# Editing a minibinder against ribosomal silencing factor RsfS

The target is RsfS from Chloroflexota: MEVSTLEPVELARIIVDLASDKKGEDIVLMDMRPVSPMADFFVIVSGTSGRQLKAIIDHIGQEVKETHHIRPWRVEGEPNNGWVLIDFGDVVVHVFLPEKRAYYDLEGLWREAPVMVRMQ

The starting binder is: SEMEEFMKKLEEELIALKSYQEMIDKLEEIASNMKDKLSKKFIEPLIEDTKQEKKESGGGVYKPLPIMVIEQIAFLVYKDKTQ

Structure prediction before any mutation:
């Protein structure tokens, strides 16, 4: 089976753009490579409602699959709970309601990770 | 590696828990033994959300933490023990 040659950093940047397409707010791309073995990059984005979180999640999943033939290993959490994770292996996407984002504060936890993109 | 073995063992232990109360008890044990304040600040909200889910479920079906969250916990515990 042929595997896509898309580099993790390229996938992460594409995901930032897709989140922005669905009006995701406060989009952050973090380089996790120096601080964690679990992923190369985190993309963190806020939406204003469970419905928007679902729209962001669905858009990312559909476009990455259709354009790059990449599927997530798993999608966990529920939009109505305010935190959903899309795990692409090397890239993990965290889609939050703002209250949950501040509550868990992954950016503070991993503050030593370089921030490559910060988009309002 | 030693990190991978430690993390896998803790991850499997957390995945094997079968109730909200077991998860709450284990997370409280983990938090109480950690030295790193930022790691505690990540785990404490998980404890509180698990307590809330237990309350809202009325003792019903247990819904475990996401796998990625469990992996983050395991790494934070390993890091705390080795520093």

Every structure and binding effect described here is a computed prediction, and none has been measured.

## What do M34T, L38R and Q72D do?

This variant is expected to be a much weaker binder than the starting design, which remains the incumbent. Originally, binder L38 rests against target R111 and binder Q72 against target M38, while the binder's loop residue M34 has no steady partner. Burying new charge could be costly, but the variant cannot be placed reliably on the target, so the cause is unclear.

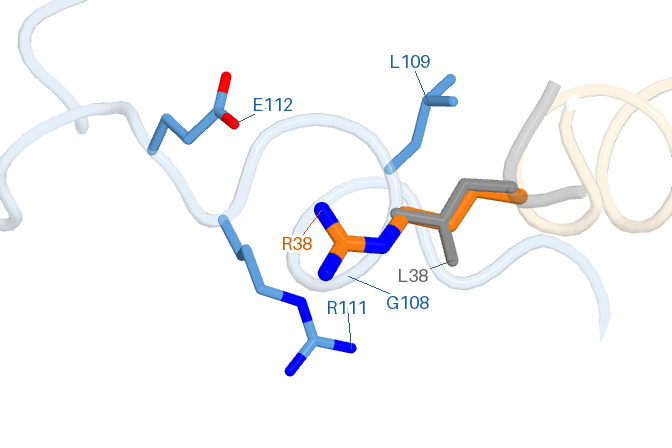
L38R near target G108, L109, R111 and E112, with the old side chain gray, the new one orange and target residues blue. The close-ups each come from a single predicted structure, whose polar contacts are dashed; the description keeps to bonds found in a majority of the models.

## How do I67Q and V69L fare?

The predicted effect is negative, and both helix 4 edits are dropped. Binder Q67 keeps the backbone hydrogen bond to target E76 but loses isoleucine's packing against target R74 and E76. Binder L69 meets target W83 just as valine does, so the lost packing is the likelier cause.

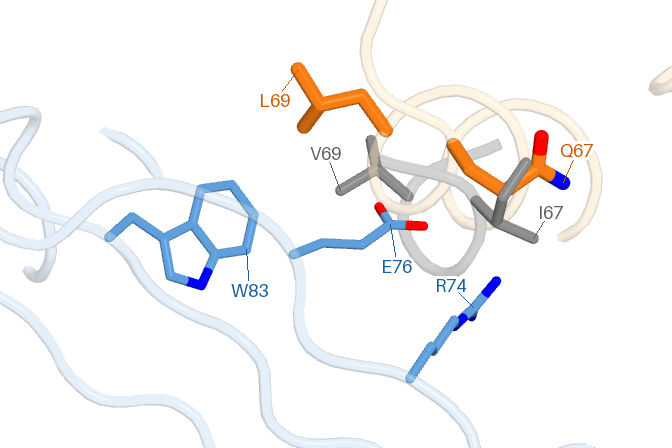
I67Q and V69L beside target R74, E76 and W83.

## What happens with M34T and M68Q?

The variant is expected to be a stronger binder and becomes the incumbent. In helix 4, binder Q68 retains methionine's contacts with target L85 and V92 and loses a backbone hydrogen bond to target E76. Both it and binder Q72 now reach target F42. Binder T34 has no steady contact, which points to position 68, although neither edit is tested alone.

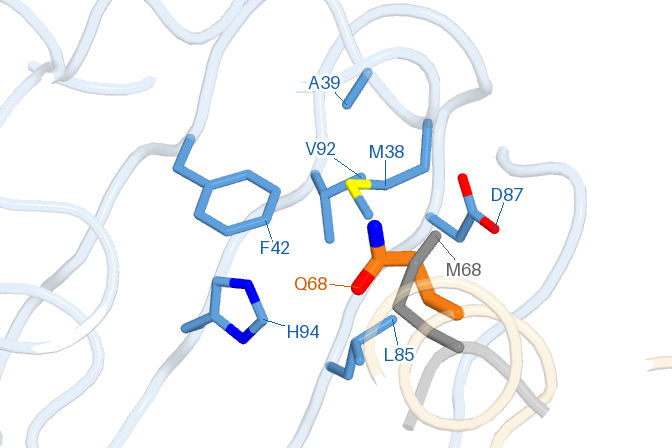
M68Q among target residues including F42, L85 and V92.

## What does L38R do alone?

The predicted effect is strongly negative, so leucine stays. From helix 3, it only grazes target G108, L109 and R111. Arginine forms a salt bridge with target E112 but lies against the similarly charged target R111, and binder F42 loses contact with target Y104. These mixed changes do not clearly explain so large a drop.

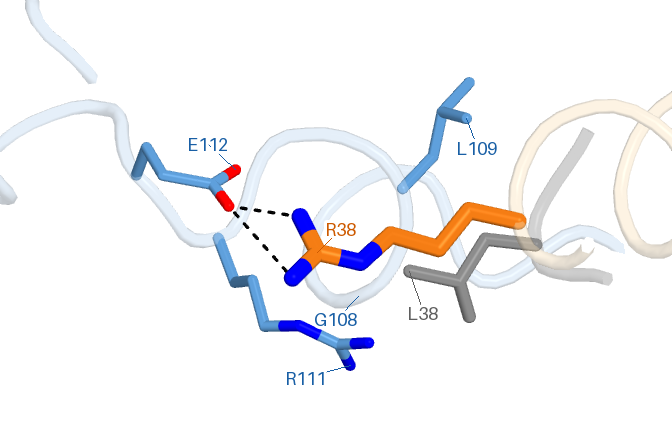
L38R beside target G108, L109, R111 and E112.

## What comes of E48K and Q68I?

A much weaker binder is expected, and the incumbent holds. Binder E48 in helix 3 only brushes target Y103, whereas binder Q68 nestles against target F42, L85 and V92. Branched isoleucine may fit that site poorly, but no dependable model of the complex emerges to separate the edits.

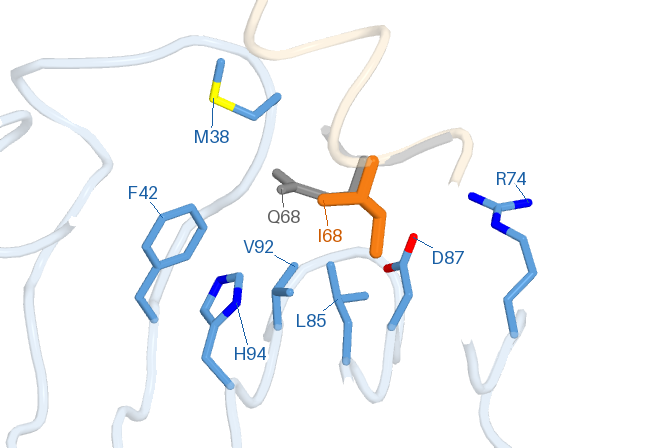
Q68I overlaid on the earlier pose, near target F42, L85 and V92.

## How do E11Q, L38R and E71K combine?

Their predicted effect is positive, and all three carry forward. Binder R38 again pairs with target E112 and lies against target R111, but now also packs against target L109 and hydrogen-bonds to its backbone. In helix 4, binder K71 leans on target M38, which glutamate only skims, despite the nearby positive charge of target R74. Binder Q11 in helix 1 has no steady contact, and target L85 trades binder Q68 for binder P66.

Since L38R alone is unfavorable, the accompanying edits seem to offset or alter its effect.

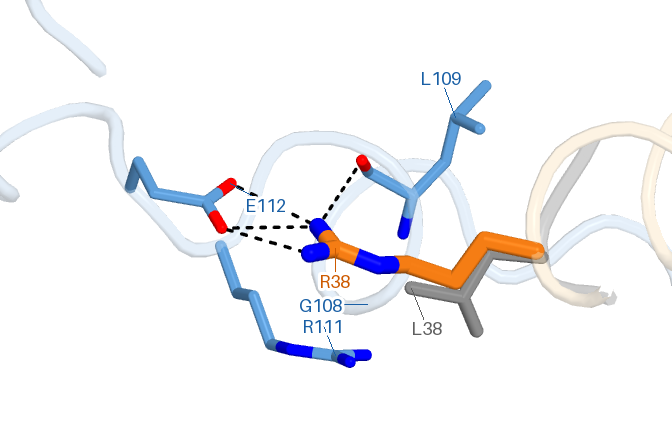
L38R with target G108, L109, R111 and E112.

## What about E48R, F75D and L76F?

The variant is expected to bind far more weakly and is set aside, with no reliable placement on the target. In the incumbent, binder F75 in helix 4 covers the target's V35 to M38 loop and W110, binder L76 meets target L109 and W110, and binder E48 is peripheral. Replacing an aromatic ring with a small charged group on this largely nonpolar patch is a plausible cause.

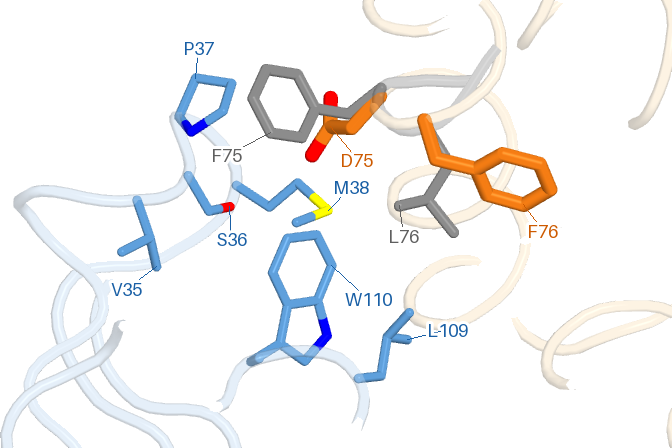
F75D and L76F overlaid on the earlier pose, near target V35 to M38, L109 and W110.

## Where do L46V, D49S and I67M lead?

The predicted effect is large and negative, so none is kept. In helix 3, binder L46 lies against target Y104, while binder D49 hydrogen-bonds to that tyrosine and forms a salt bridge with target K100. Binder I67 contacts target R74 and E76. Valine and serine may be too short for their partners, but the variant's contacts cannot be assigned.

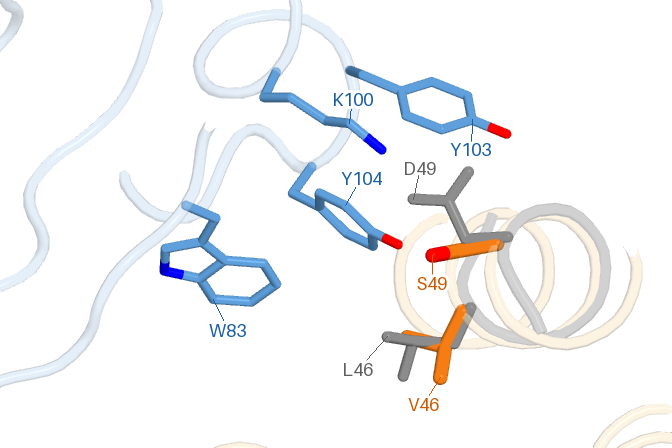
D49S and L46V overlaid on the earlier pose, near target W83, K100, Y103 and Y104.

## What is the effect of D49W, I67A and F75Y?

This too is expected to be a much weaker binder, leaving the incumbent in place. Tryptophan removes the charge that pairs with target K100, alanine offers less surface to target R74 and E76, and tyrosine adds a hydroxyl near the target's V35 to M38 loop. Without a trustworthy bound structure, any of them could be responsible.

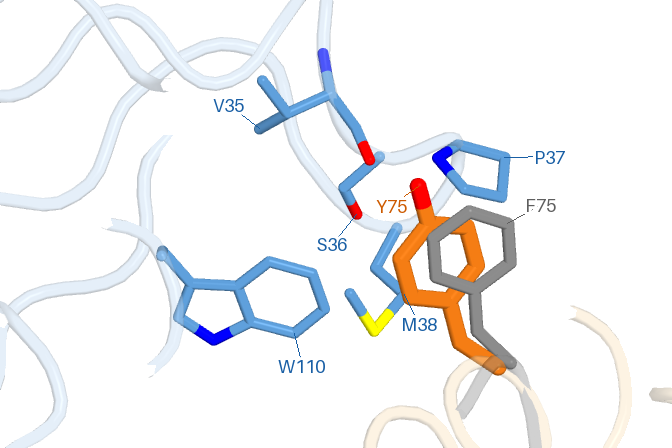
F75Y overlaid on the earlier pose, near target V35 to M38 and W110.

## Does Q68N matter?

Its predicted effect is strongly negative, and glutamine stays. Binder Q68 touches target F42 and V92, while the variant has no convincing binding arrangement. Asparagine carries the same amide on a chain one carbon shorter, suggesting that reach matters here.

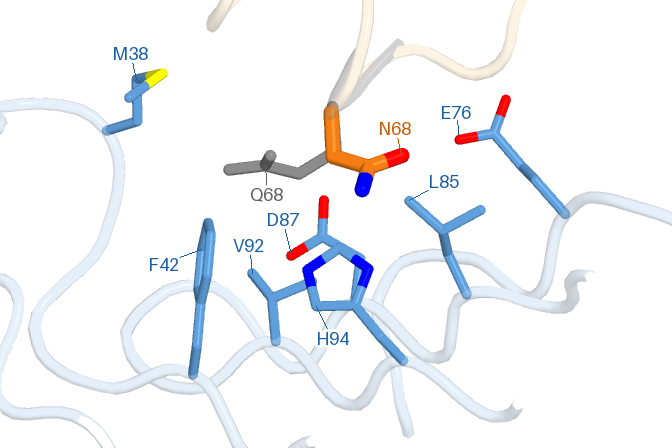
Q68N overlaid on the earlier pose, near target F42, L85 and V92.

## What do P45V, K63Y and I67N change?

Predicted binding is about the same, so the incumbent stands. In helix 3, binder V45 still contacts target Y103 and Y104, with its backbone hydrogen bond moving from the latter to the former. Binder Y63 loses lysine's faint contact with target E78, and binder N67 keeps the packing on target R74 and the backbone bond to target E76.

Other changes may cancel out: binder D49 loses its salt bridge, for example, while binder Q68 gains contacts with target E76 and L85.

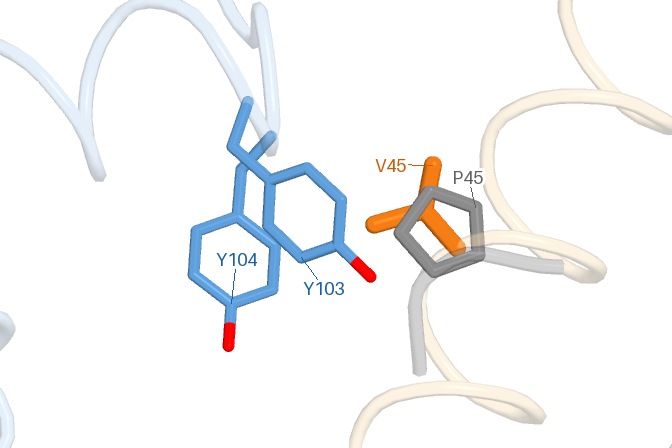
P45V beside target Y103 and Y104.

## How do L65F and I67K turn out?

A far weaker binder is predicted, and both edits are discarded. The binder's loop residue L65 hardly reaches target E76, while binder I67 sits against target R74 and E76. Lysine might be repelled by that arginine, or phenylalanine might disturb the loop, but the modelled complex is too uncertain to tell.

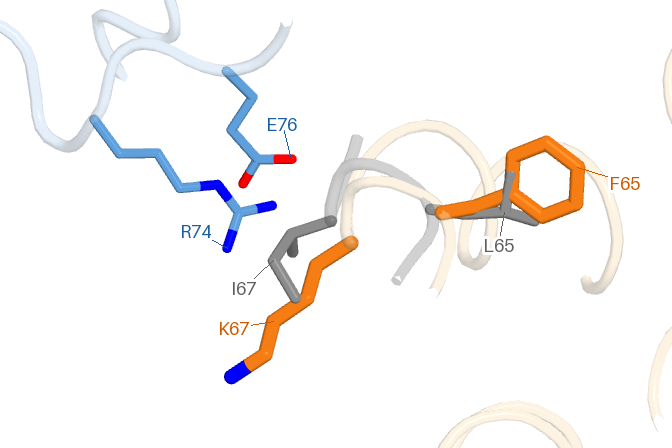
I67K and L65F near target R74 and E76.

## What does Q72D do by itself?

The predicted effect is sharply negative, and the incumbent is unchanged. Binder Q72 fits among target M38, F42 and W110 and hydrogen-bonds to the tryptophan. The variant yields no reliable contacts, but a shorter, charged side chain probably suits these nonpolar neighbors poorly. This edit may also have contributed to the first variant's result.

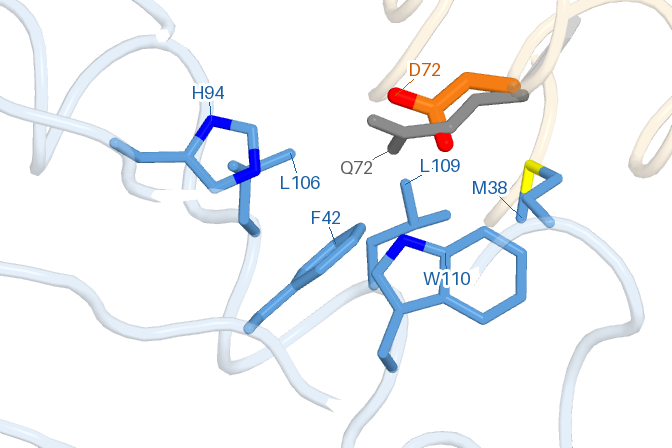
Q72D overlaid on the earlier pose, near target M38, F42 and W110.

## How does D49Q compare?

It is expected to make a much weaker binder, so aspartate stays. Binder D49 engages both target K100 and Y104, and the variant finds no well-defined position on the target. Glutamine can hydrogen-bond, but it is longer and neutral, so aspartate's geometry, charge or both probably matter.

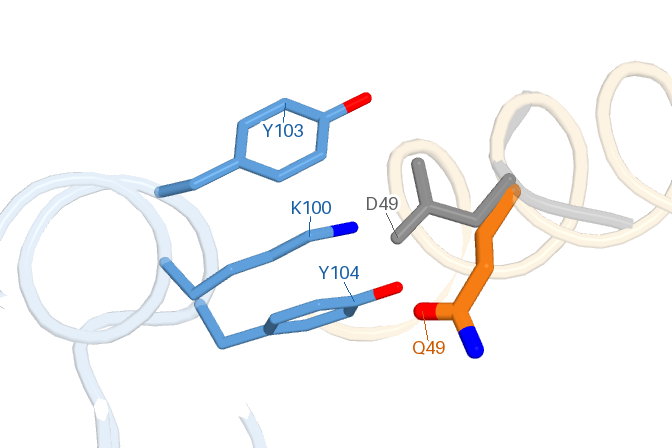
D49Q overlaid on the earlier pose, near target K100, Y103 and Y104.

## What follows from P45N?

This variant is expected to be a stronger binder and takes over as the incumbent. Like proline, binder N45 lies against target Y103 and Y104. Its backbone hydrogen bond shifts to target Y103, and its side chain adds another to that residue's backbone. Neither proline nor valine can supply this extra bond, which may explain the gain.

Elsewhere, binder F42 reaches target W83 and binder K79 replaces R38 as the partner of target E112. Binder R38 also loses target L109, and binder F75 loses target M38.

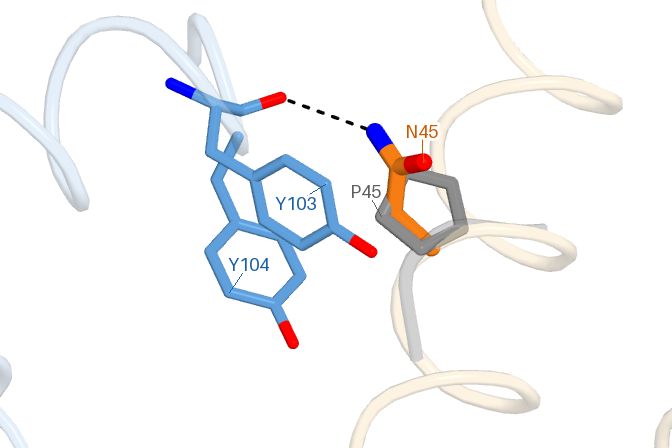
P45N beside target Y103 and Y104.

## What difference does R38K make?

The predicted effect is roughly neutral, and arginine stays. Binder R38 sits against the positively charged target R111. Lysine keeps that packing, touches target G108 and forms a salt bridge with target D105, yet these additions bring no clear predicted benefit.

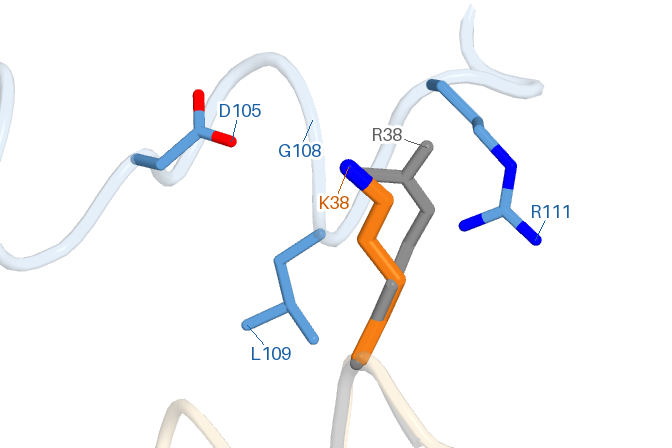
R38K near target D105, G108, L109 and R111.

## Does L65M shift anything?

Binding is expected to be essentially unchanged, and the edit is not adopted. Binder L65 only skims target E76 and methionine has no lasting contact, consistent with a loop position that contributes little directly.

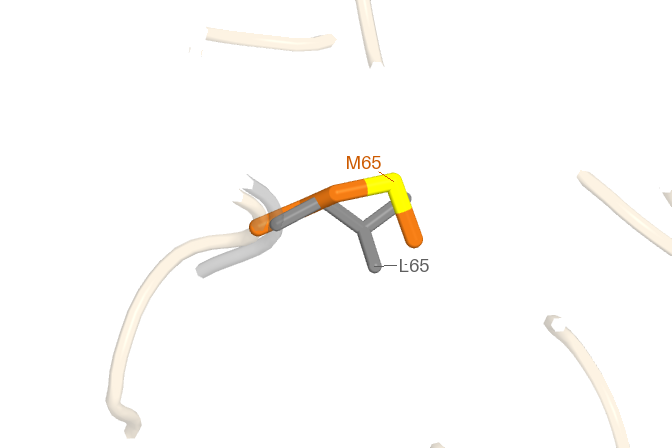
L65M, with no target residue close enough to draw.

## What happens with L76R?

The variant is predicted to bind about as well as the incumbent, which is retained. Binder R76 preserves leucine's packing against target L109 and W110 and adds a hydrogen bond to the backbone of target L109. Binder R38 also gains contacts with target G108 and L109. Arginine's long hydrocarbon stem probably stands in for leucine.

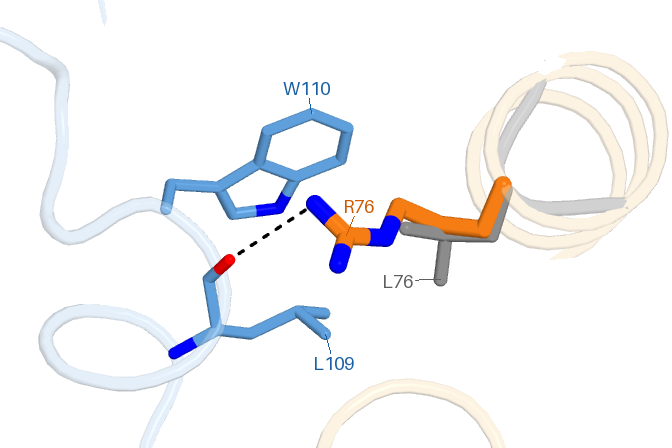
L76R beside target L109 and W110.

## The design with E11Q, M34T, L38R, P45N, M68Q and E71K

The best design overall is expected to be a much stronger binder than the start, and its interface is modelled with confidence.

Its sequence is: SEMEEFMKKLQEELIALKSYQEMIDKLEEIASNTKDKRSKKFIENLIEDTKQEKKESGGGVYKPLPIQVIKQIAFLVYKDKTQ

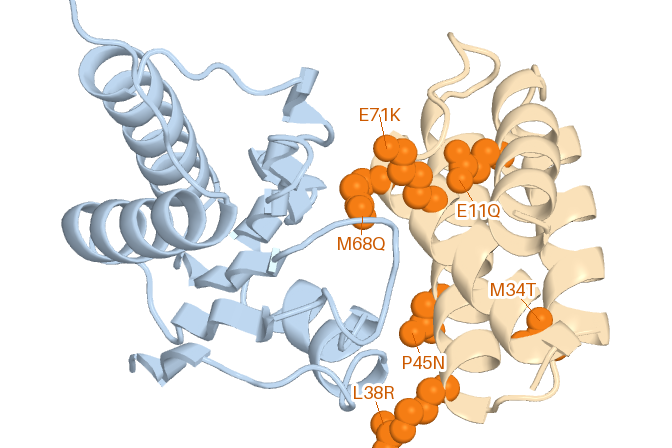
The final complex, with the target pale blue, the binder pale orange and side chains that differ from the start as orange spheres.

## What RsfS wants from a binder

The predictions favor an interface carried by binder helices 3 and 4. On helix 3, they favor nonpolar F42 and L46 against target Y104, an asparagine at 45 that bonds to the backbone of target Y103, and an aspartate at 49 facing target K100 and Y104.

On helix 4, they favor glutamines at 68 and 72, both reaching target F42. The best design also keeps binder I67 against target R74 and E76, binder V69 on target W83, and aromatic binder F75 over target P37 and W110, although these positions are only edited in combinations. Leucine and arginine serve about equally at binder position 76, as do arginine and lysine at 38, where the effect of arginine depends on the other edits present.

The clearest edits to avoid are Q68N, Q72D and D49Q, each of which alone greatly weakens predicted binding. Even a chemically similar side chain can be a poor substitute at these positions when its length or charge differs.